Editing a nanobody against the toxin RelE

The target is the bacterial addiction module toxin RelE: MGRIQVVMYREEDGSVPFLDWFDDLPEKAQDKCRVRLERLAALGHELRRPEADYLRDNIYELRVRLRNANYRMLYFFHGRAMAVLSHGVVKEHRVPPNEIDRAADRKRQFDRDPTRHTFAED

The starting binder is a nanobody of 113 residues: EVQLVESGGGVVQPGGSLRLSCVASRIVSRRGSRAWYRQTPGNQRDWLATIHFSGHTEYADSVKGRFTVSRDNAKNTVYLQMNSLRPEDTALYYCRDTKNDYWGQGTLVTVSS

Predicted starting complex, target first:
Amino acid sequence: MGRIQVVMYREEDGSVPFLDWFDDLPEKAQDKCRVRLERLAALGHELRRPEADYLRDNIYELRVRLRNANYRMLYFFHGRAMAVLSHGVVKEHRVPPNEIDRAADRKRQFDRDPTRHTFAED
Amino acid sequence: EVQLVESGGGVVQPGGSLRLSCVASRIVSRRGSRAWYRQTPGNQRDWLATIHFSGHTEYADSVKGRFTVSRDNAKNTVYLQMNSLRPEDTALYYCRDTKNDYWGQGTLVTVSS
């Protein structure tokens, strides 16, 4: 059982959509997200409902609930050893289709040039 | 409703320094990343620097070592300290909120002898 590396998608201008979302969350929501991210790192493709689910176009979601808010962290795999966080959303019912499309476009960009699109804050 | 306002532009001699400011209105998240760009006529906007809420910074190679980005989160303000200015730094300088994709109107920097 090997851990997978969890990294964040980086735009060409150095911005990190996941961090822009994550940094704006309440501290308790951040803590729950960190726990879920550690679970993703430990389990990789084996992480299942209710913690994670497949959406479409090779995009997955991590699920976090805090009080009345439903947080979703959209991610995709790169090879067998890496999961890449695209961004987060807060949703009422389901992840909007356009947010899945944004993550899928990011996967296409990442696959073309992984080094350019990896946020390097070790 | 104005989201971002750049200021501090002006005319400066080569080798000089200038400090730009970008104040964000209340509708712009205090915790979003901020980026600086510049543009010359007929060209695309060039990315210069980005600063995250944590203070982590990234720079384009063209300005690394000469420009420093910083932020005052309490004032929802970011700064660009530009040192060792060259005529080719003459441009309109823009601030961007990367979370919501807001742009300011820009502030003009002219470097001439």

The site on RelE is strongly acidic. It comprises a loop from Arg10 to Val16 that includes Asp13, a helix bearing Leu19, Asp20, Asp23 and Asp24, and Phe119 and Glu121 near the C-terminus. The nanobody's CDR1 faces the helix, CDR2 meets the loop and Phe119, CDR3 spans loop and helix, and framework residues Tyr37 and Trp47 hold the target's Asp13.

All structures here are computed, and every change in binding is a model's prediction rather than a measurement. Numbering runs sequentially along each chain, not by an antibody scheme. Each variant is made from the baseline, the best binder so far, and compared with it.

1. The first edit is serine 29 to threonine, in CDR1, where the serine hydrogen-bonds to target Asp24. In this variant, predicted binding is far weaker than in the baseline, and the serine stays. The model finds no reliable pose. Threonine keeps the hydroxyl, so its extra methyl group may be hard to accommodate.

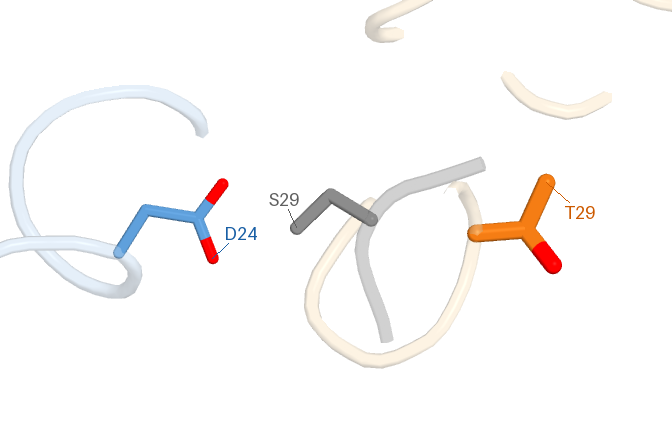
Serine 29 to threonine beside target Asp24, with the old side chain gray, the new one orange and the target's residues blue. These views use one predicted model apiece and draw its polar contacts as dashes; only those that persist from model to model count as bonds in the text.

2. This variant combines threonine 50 to leucine and glutamate 58 to arginine in CDR2 with arginine 96 to asparagine in CDR3. Thr50 hydrogen-bonds to the backbone of target Asp13, while Glu58 and Arg96 form salt bridges with target Arg10 and Asp13, respectively. If tested, it should come out far behind the baseline, so it is dropped. No dependable complex emerges. Removing two charge pairs is a plausible cause, but the edits cannot be judged separately.

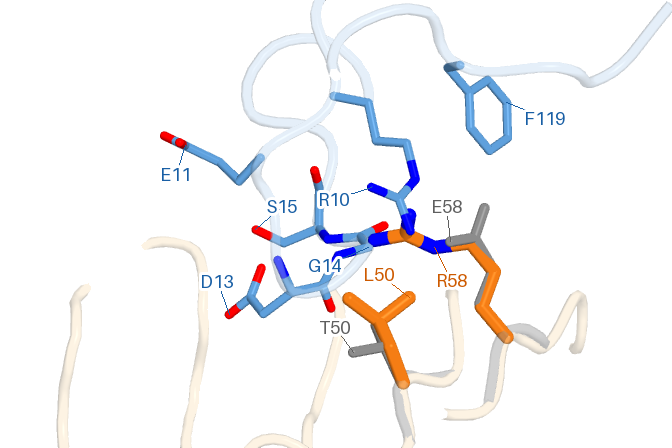
Threonine 50 to leucine and glutamate 58 to arginine, laid onto the earlier pose near target Arg10, Asp13 and Gly14.

3. Serine 54 to arginine alters a CDR2 residue with no steady target contact. When introduced into this binder, the edit improves predicted binding and is carried forward. Arg54 forms a salt bridge with target Asp23, suggesting that a long, positive side chain reaches an acid that serine cannot.

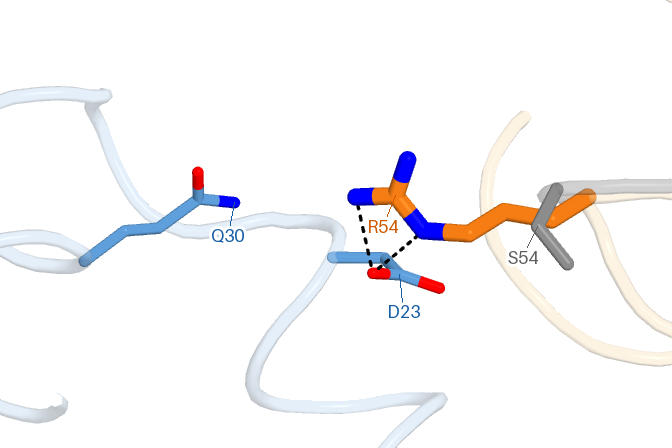
Serine 54 to arginine, with target Asp23 and Gln30.

4. Serine 33 to tyrosine replaces a CDR1 residue that hydrogen-bonds to target Asp20 through both backbone and side chain. The modelled complex holds together more tightly, and this variant becomes the baseline. Tyr33 keeps the backbone bond and lies against target Ser15 and Val16, while binder His52 gains a hydrogen bond to target Asp23. The added packing and the adjustments nearby probably outweigh the lost side-chain bond.

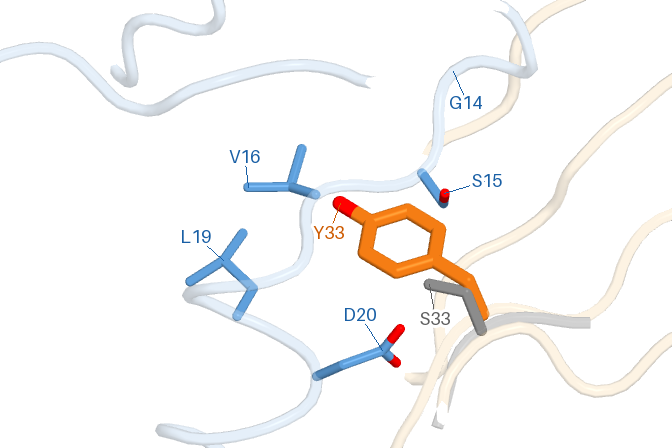
Serine 33 to tyrosine, with target Ser15, Val16 and Asp20.

5. The next edits are glycine 32 to serine, tyrosine 33 to leucine and lysine 99 to serine. Gly32 only grazes target Asp20, Tyr33 covers target Ser15 and Val16, and Lys99 in CDR3 contacts target Asp20 and pairs with Asp24. Think of this set as a large predicted downgrade, which is not kept. The binder cannot be placed with confidence. Loss of the lysine's charge may contribute, as may either CDR1 edit.

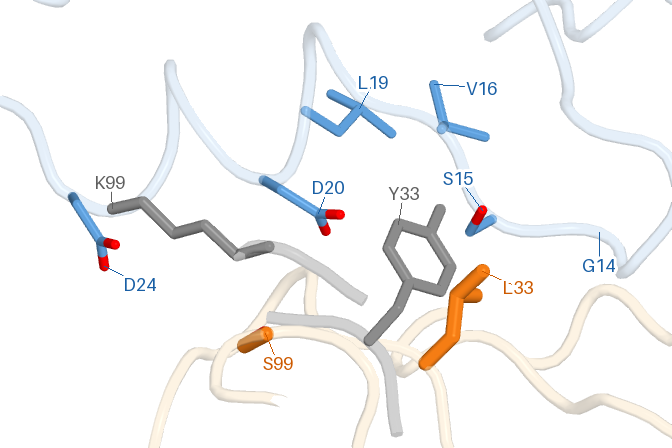
Tyrosine 33 to leucine and lysine 99 to serine, with target Ser15, Val16, Asp20 and Asp24.

6. Arginine 54 to lysine comes with threonine 98 to leucine and lysine 99 to histidine. Arg54 and Lys99 pair with target Asp23 and Asp24, and Thr98 hydrogen-bonds to target Asp20. Versus the baseline, this variant is predicted to be much the weaker binder and is set aside. Its pose is uncertain. Leucine has no hydroxyl and histidine is mostly uncharged, so both may suit the acidic helix poorly.

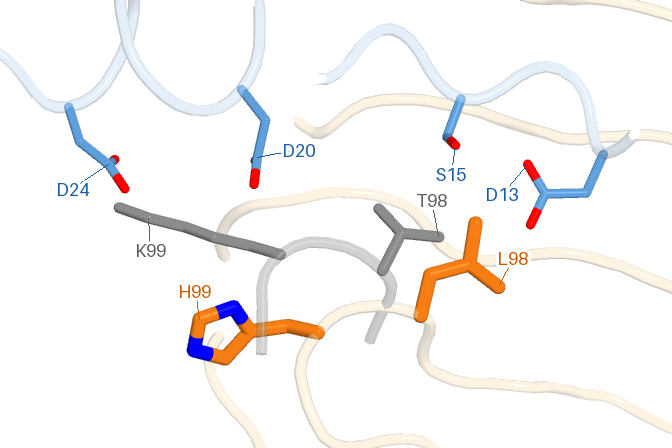
Lysine 99 to histidine and threonine 98 to leucine, with target Ser15, Asp20 and Asp24.

7. This variant carries arginine 31 to lysine in CDR1, with histidine 52 to leucine and histidine 56 to tyrosine in CDR2. Arg31 rests against target Asp23, His52 hydrogen-bonds to it, and His56 has no steady partner. Here the computed association is far weaker than in the baseline, which stands. Lys31 bonds to the backbone of target Asp23, Leu52 and Tyr56 meet target Phe119, and Tyr56 also touches target Glu121. However, binder Ser29 loses its bond to target Asp24, and the mix of gains and losses does not identify a cause.

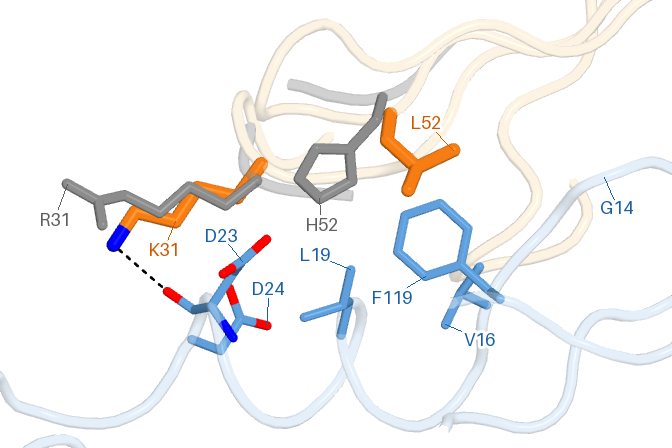
Histidine 52 to leucine and arginine 31 to lysine, with target Asp23, Asp24 and Phe119.

8. Arginine 31 to lysine is now made alone, at the contact with target Asp23. If tested, it is expected to fall far behind the baseline, so Arg31 remains. No trustworthy pose results. This edit could by itself account for the previous loss. Positive charge is apparently not enough here, and arginine's broad, flat end may matter more.

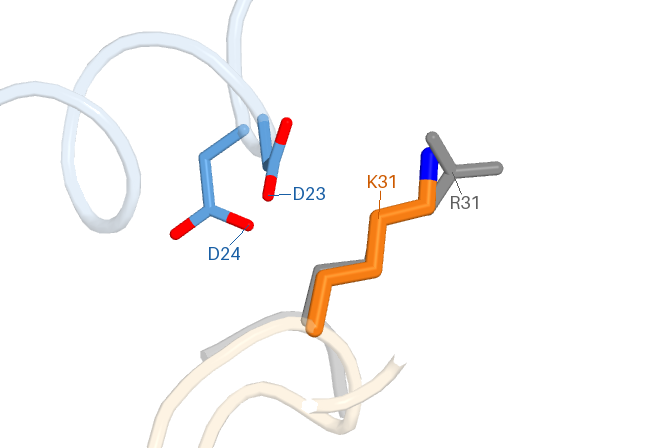
Arginine 31 to lysine, with target Asp23 and Asp24.

9. Tyrosine 33 to tryptophan joins histidine 52 to serine and glutamate 58 to serine. On the target, the tyrosine covers Ser15 and Val16, the histidine bonds to Asp23, and the glutamate pairs with Arg10. Introduced together, these edits improve modelled binding, and all are kept. Trp33 spreads over target Ser15, Val16, Leu19 and Asp20 and hydrogen-bonds to the last. Ser52 makes no steady contact, while Ser58 bonds to the backbone of target Gly14 and touches Phe119. A smaller residue 52 may make room for the larger ring, though no edit is isolated.

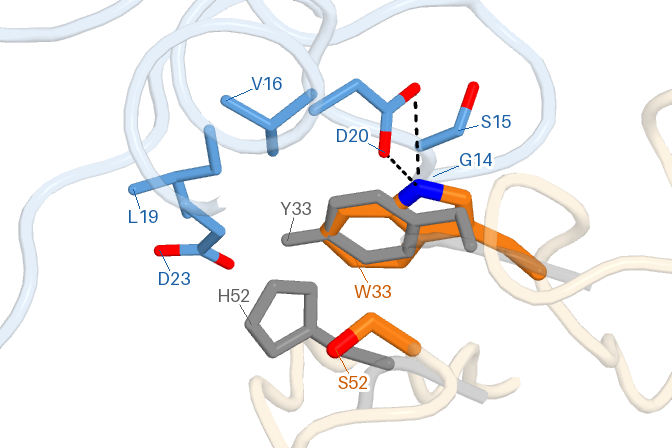
Tyrosine 33 to tryptophan and histidine 52 to serine, with target Val16, Leu19, Asp20 and Asp23.

10. Serine 52 to leucine enlarges a residue that now has no steady partner. The complex is predicted to be far less tight than the baseline's, and the edit is discarded. Without a reliable pose the reason is uncertain, but leucine may compete with binder Trp33 for space near target Val16.

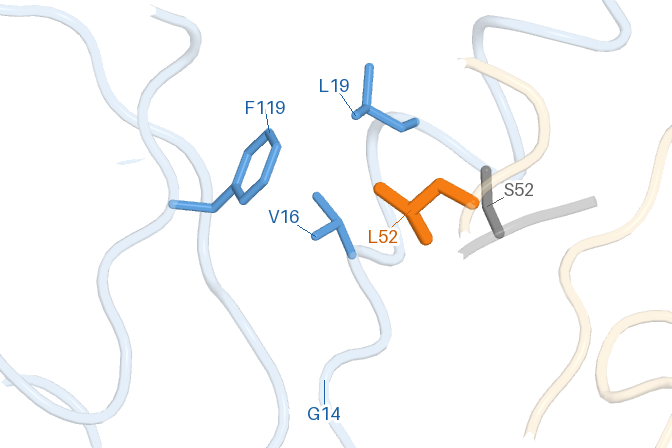
Serine 52 to leucine, with target Val16, Leu19 and Phe119.

11. Histidine 56 to tyrosine changes a residue that, in this baseline, touches target Leu19 and hydrogen-bonds to Asp23 and Glu121. Think of it as a downgrade to predicted binding, so His56 stays. Tyr56 lies against target Glu121 but makes neither bond. Their loss probably costs more than binder Arg54 recovers by renewing its salt bridge to target Asp23.

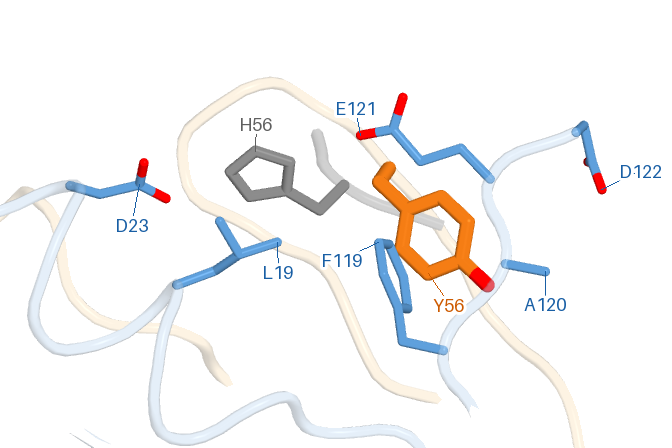
Histidine 56 to tyrosine, with target Leu19, Asp23, Phe119 and Glu121.

12. Tryptophan 33 to serine is combined with serine 52 to leucine and histidine 56 to tyrosine. Trp33 spans the target's loop and helix, Ser52 lacks a partner, and His56 bonds to target Asp23 and Glu121. Versus the baseline, this variant is predicted to be the stronger binder, and it takes over. The pose shifts: Ser33 hydrogen-bonds to target Asp20, Leu52 sits against target Val16 and Phe119, and Tyr56 meets target Phe119 and Glu121. Binder Ser29 also regains its bond to target Asp24. Two edits that are unfavorable singly thus belong to a favorable set, perhaps because removing the tryptophan frees room for the leucine.

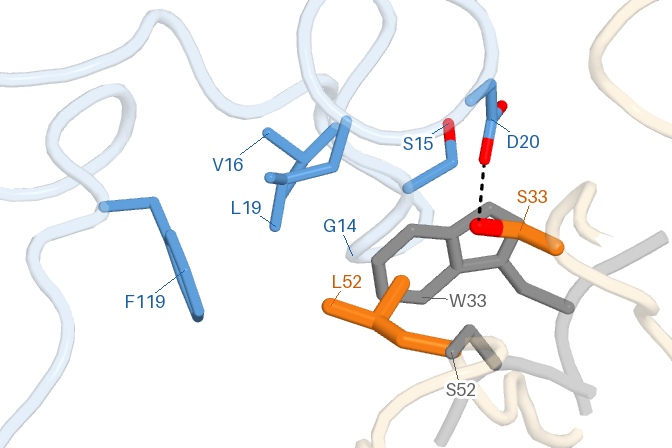
Tryptophan 33 to serine and serine 52 to leucine, with target Val16, Asp20 and Phe119.

13. Tyrosine 56 to arginine replaces the ring lying against target Phe119 and Glu121. In this variant, computed binding is weaker than in the baseline, and the tyrosine is retained. Arg56 touches only target Phe119, while binder Arg54 loses packing against target Leu19 and Glu121 and sits near target Arg34. Even at an acidic site, an added positive charge may unsettle a positive neighbor.

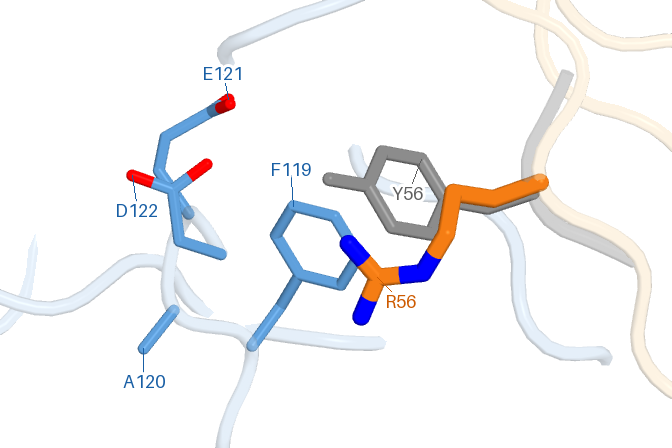
Tyrosine 56 to arginine, with target Phe119 and Glu121.

14. Serine 29 to glycine accompanies leucine 52 to asparagine and arginine 54 to asparagine. On the target, the serine bonds to Asp24, the leucine covers Val16 and Phe119, and the arginine pairs with Asp23 and Glu121. If tested, the set should trail the baseline by a wide margin, so it is dropped. Gly29 and Asn52 hardly reach the target, and Asn54 offers just a hydrogen bond to target Asp23. Lost nonpolar packing and lost salt bridges may both contribute.

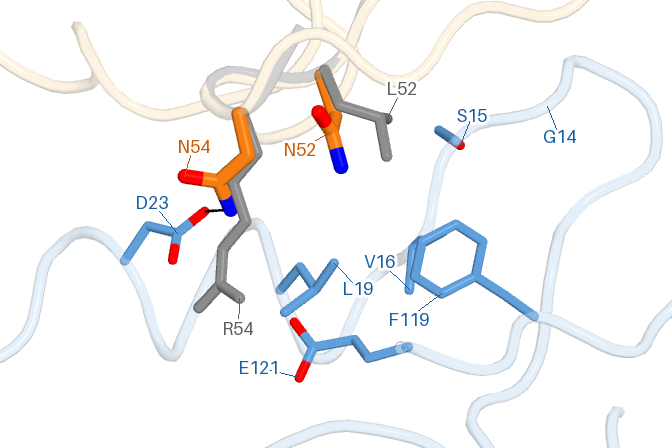
Arginine 54 to asparagine and leucine 52 to asparagine, with target Val16, Asp23, Phe119 and Glu121.

15. Leucine 52 to threonine shortens the side chain against target Val16 and Phe119. When introduced alone, the edit impairs predicted binding, and Leu52 stays. Thr52 only brushes target Val16, and binder Thr98 loses its bond to target Asp20. In this pose, threonine seems too short and polar to cover the nonpolar patch.

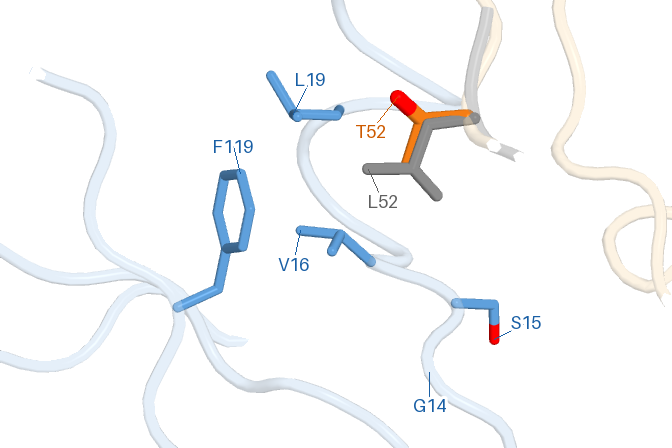
Leucine 52 to threonine, with target Val16 and Phe119.

16. Arginine 31 to tyrosine replaces a residue that rests on target Asp23 and hydrogen-bonds to its backbone. The modelled complex is tighter than the baseline's, and the edit is adopted. Tyr31 gives up that bond but lies across target Asp23 and Asp24. As the lysine variant suggests, a flat surface may serve this position better than charge alone.

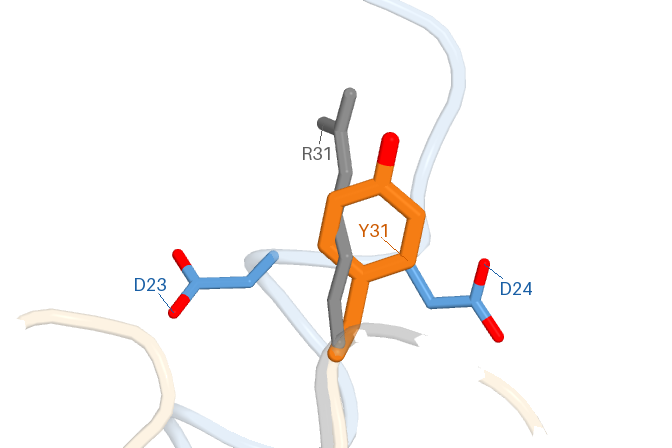
Arginine 31 to tyrosine, with target Asp23 and Asp24.

17. Tyrosine 31 to asparagine puts a small amide in place of the ring on target Asp23 and Asp24. Think of this as a predicted downgrade, leaving Tyr31 in place. Asn31 touches both aspartates and hydrogen-bonds to the backbone of the first and the side chain of the second. These bonds apparently do not make up for the ring, perhaps because water competes for them.

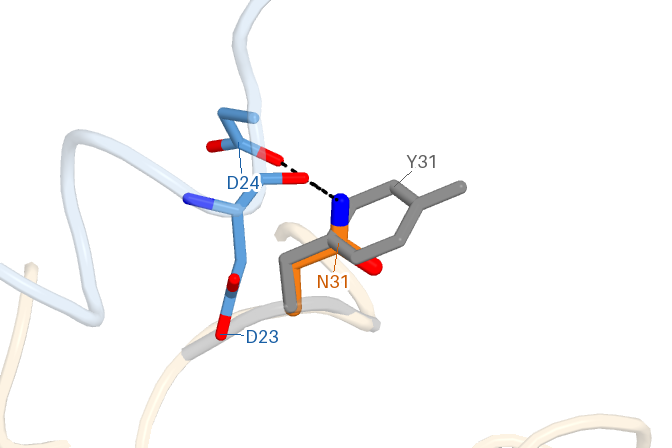
Tyrosine 31 to asparagine, with target Asp23 and Asp24.

18. Serine 29 to alanine, tyrosine 31 to phenylalanine and arginine 54 to methionine come together. Ser29 bonds to target Asp24, Tyr31 covers target Asp23 and Asp24, and Arg54 bridges target Asp23 and Glu121. Versus the baseline, this is expected to be a far weaker binder, and it is not kept. The model settles on no convincing pose. Each edit strips a polar group facing the acids, a likely cost that cannot be assigned to any one of them.

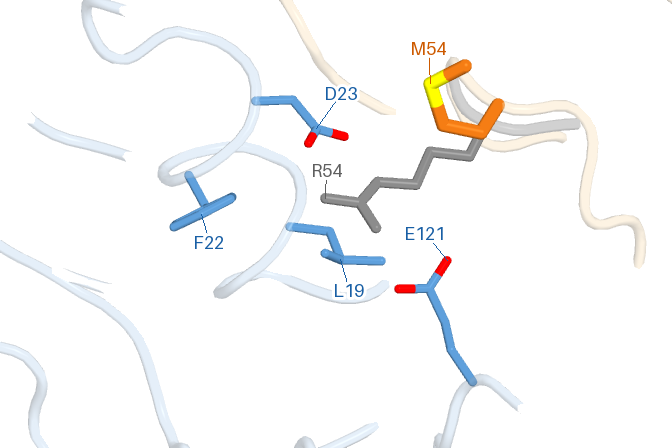
Arginine 54 to methionine, laid onto the earlier pose near target Leu19, Asp23 and Glu121.

19. Tyrosine 56 to phenylalanine removes the hydroxyl from a residue that touches target Phe119 and Glu121 and now hydrogen-bonds to the latter. In this variant, predicted binding is far weaker than in the baseline, which is unchanged. Phe56 keeps only the contact with target Phe119, and binder Ser33 loses its packing against target Ser15. The hydroxyl's bond to target Glu121 therefore appears important.

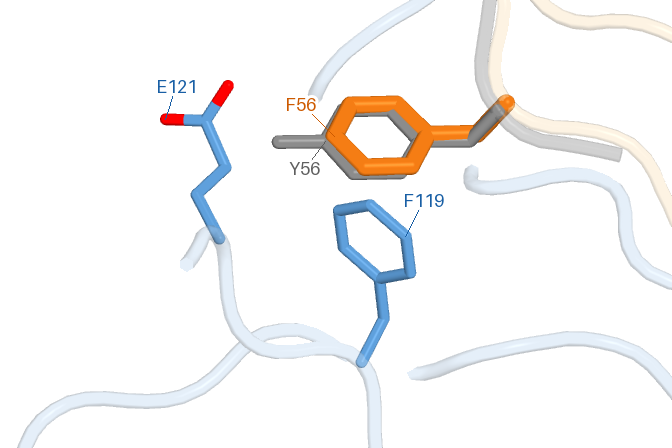
Tyrosine 56 to phenylalanine, with target Phe119 and Glu121.

The best design is variant 16, which has a confidently modelled interface and is predicted to bind far better than the start. It differs by carrying Tyr31, Leu52, Arg54, Tyr56 and Ser58.

Its sequence is: EVQLVESGGGVVQPGGSLRLSCVASRIVSRYGSRAWYRQTPGNQRDWLATILFRGYTSYADSVKGRFTVSRDNAKNTVYLQMNSLRPEDTALYYCRDTKNDYWGQGTLVTVSS

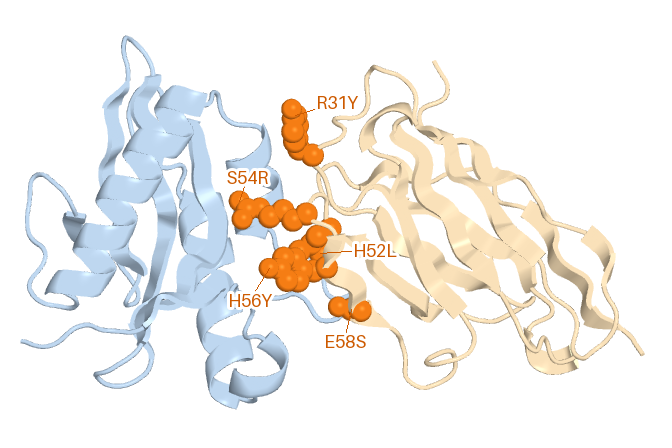
The whole final complex, with the target pale blue, the binder pale orange and the side chains that differ from the start as orange spheres.

The predictions favor a binder that meets RelE's acids with well-placed positive charges: Arg54 for target Asp23 and Glu121, Arg96 for target Asp13, and Lys99 for target Asp24, although positions 96 and 99 are varied only in combinations. Hydroxyls support them, with Ser29 bonding to target Asp24 and both Ser33 and Thr98 to target Asp20. Binder Tyr37, Trp47 and Thr50 hold the target's loop at Asp13.

For packing, the predictions favor a flat tyrosine ring at binder position 31, a leucine at 52 against target Val16 and Phe119 when residue 33 is small, and in that setting a tyrosine at 56 whose hydroxyl reaches target Glu121. They argue against threonine at 29, lysine or asparagine at 31, arginine or phenylalanine at 56, pairing Trp33 with Leu52, and removing several partners of the target's acids at once.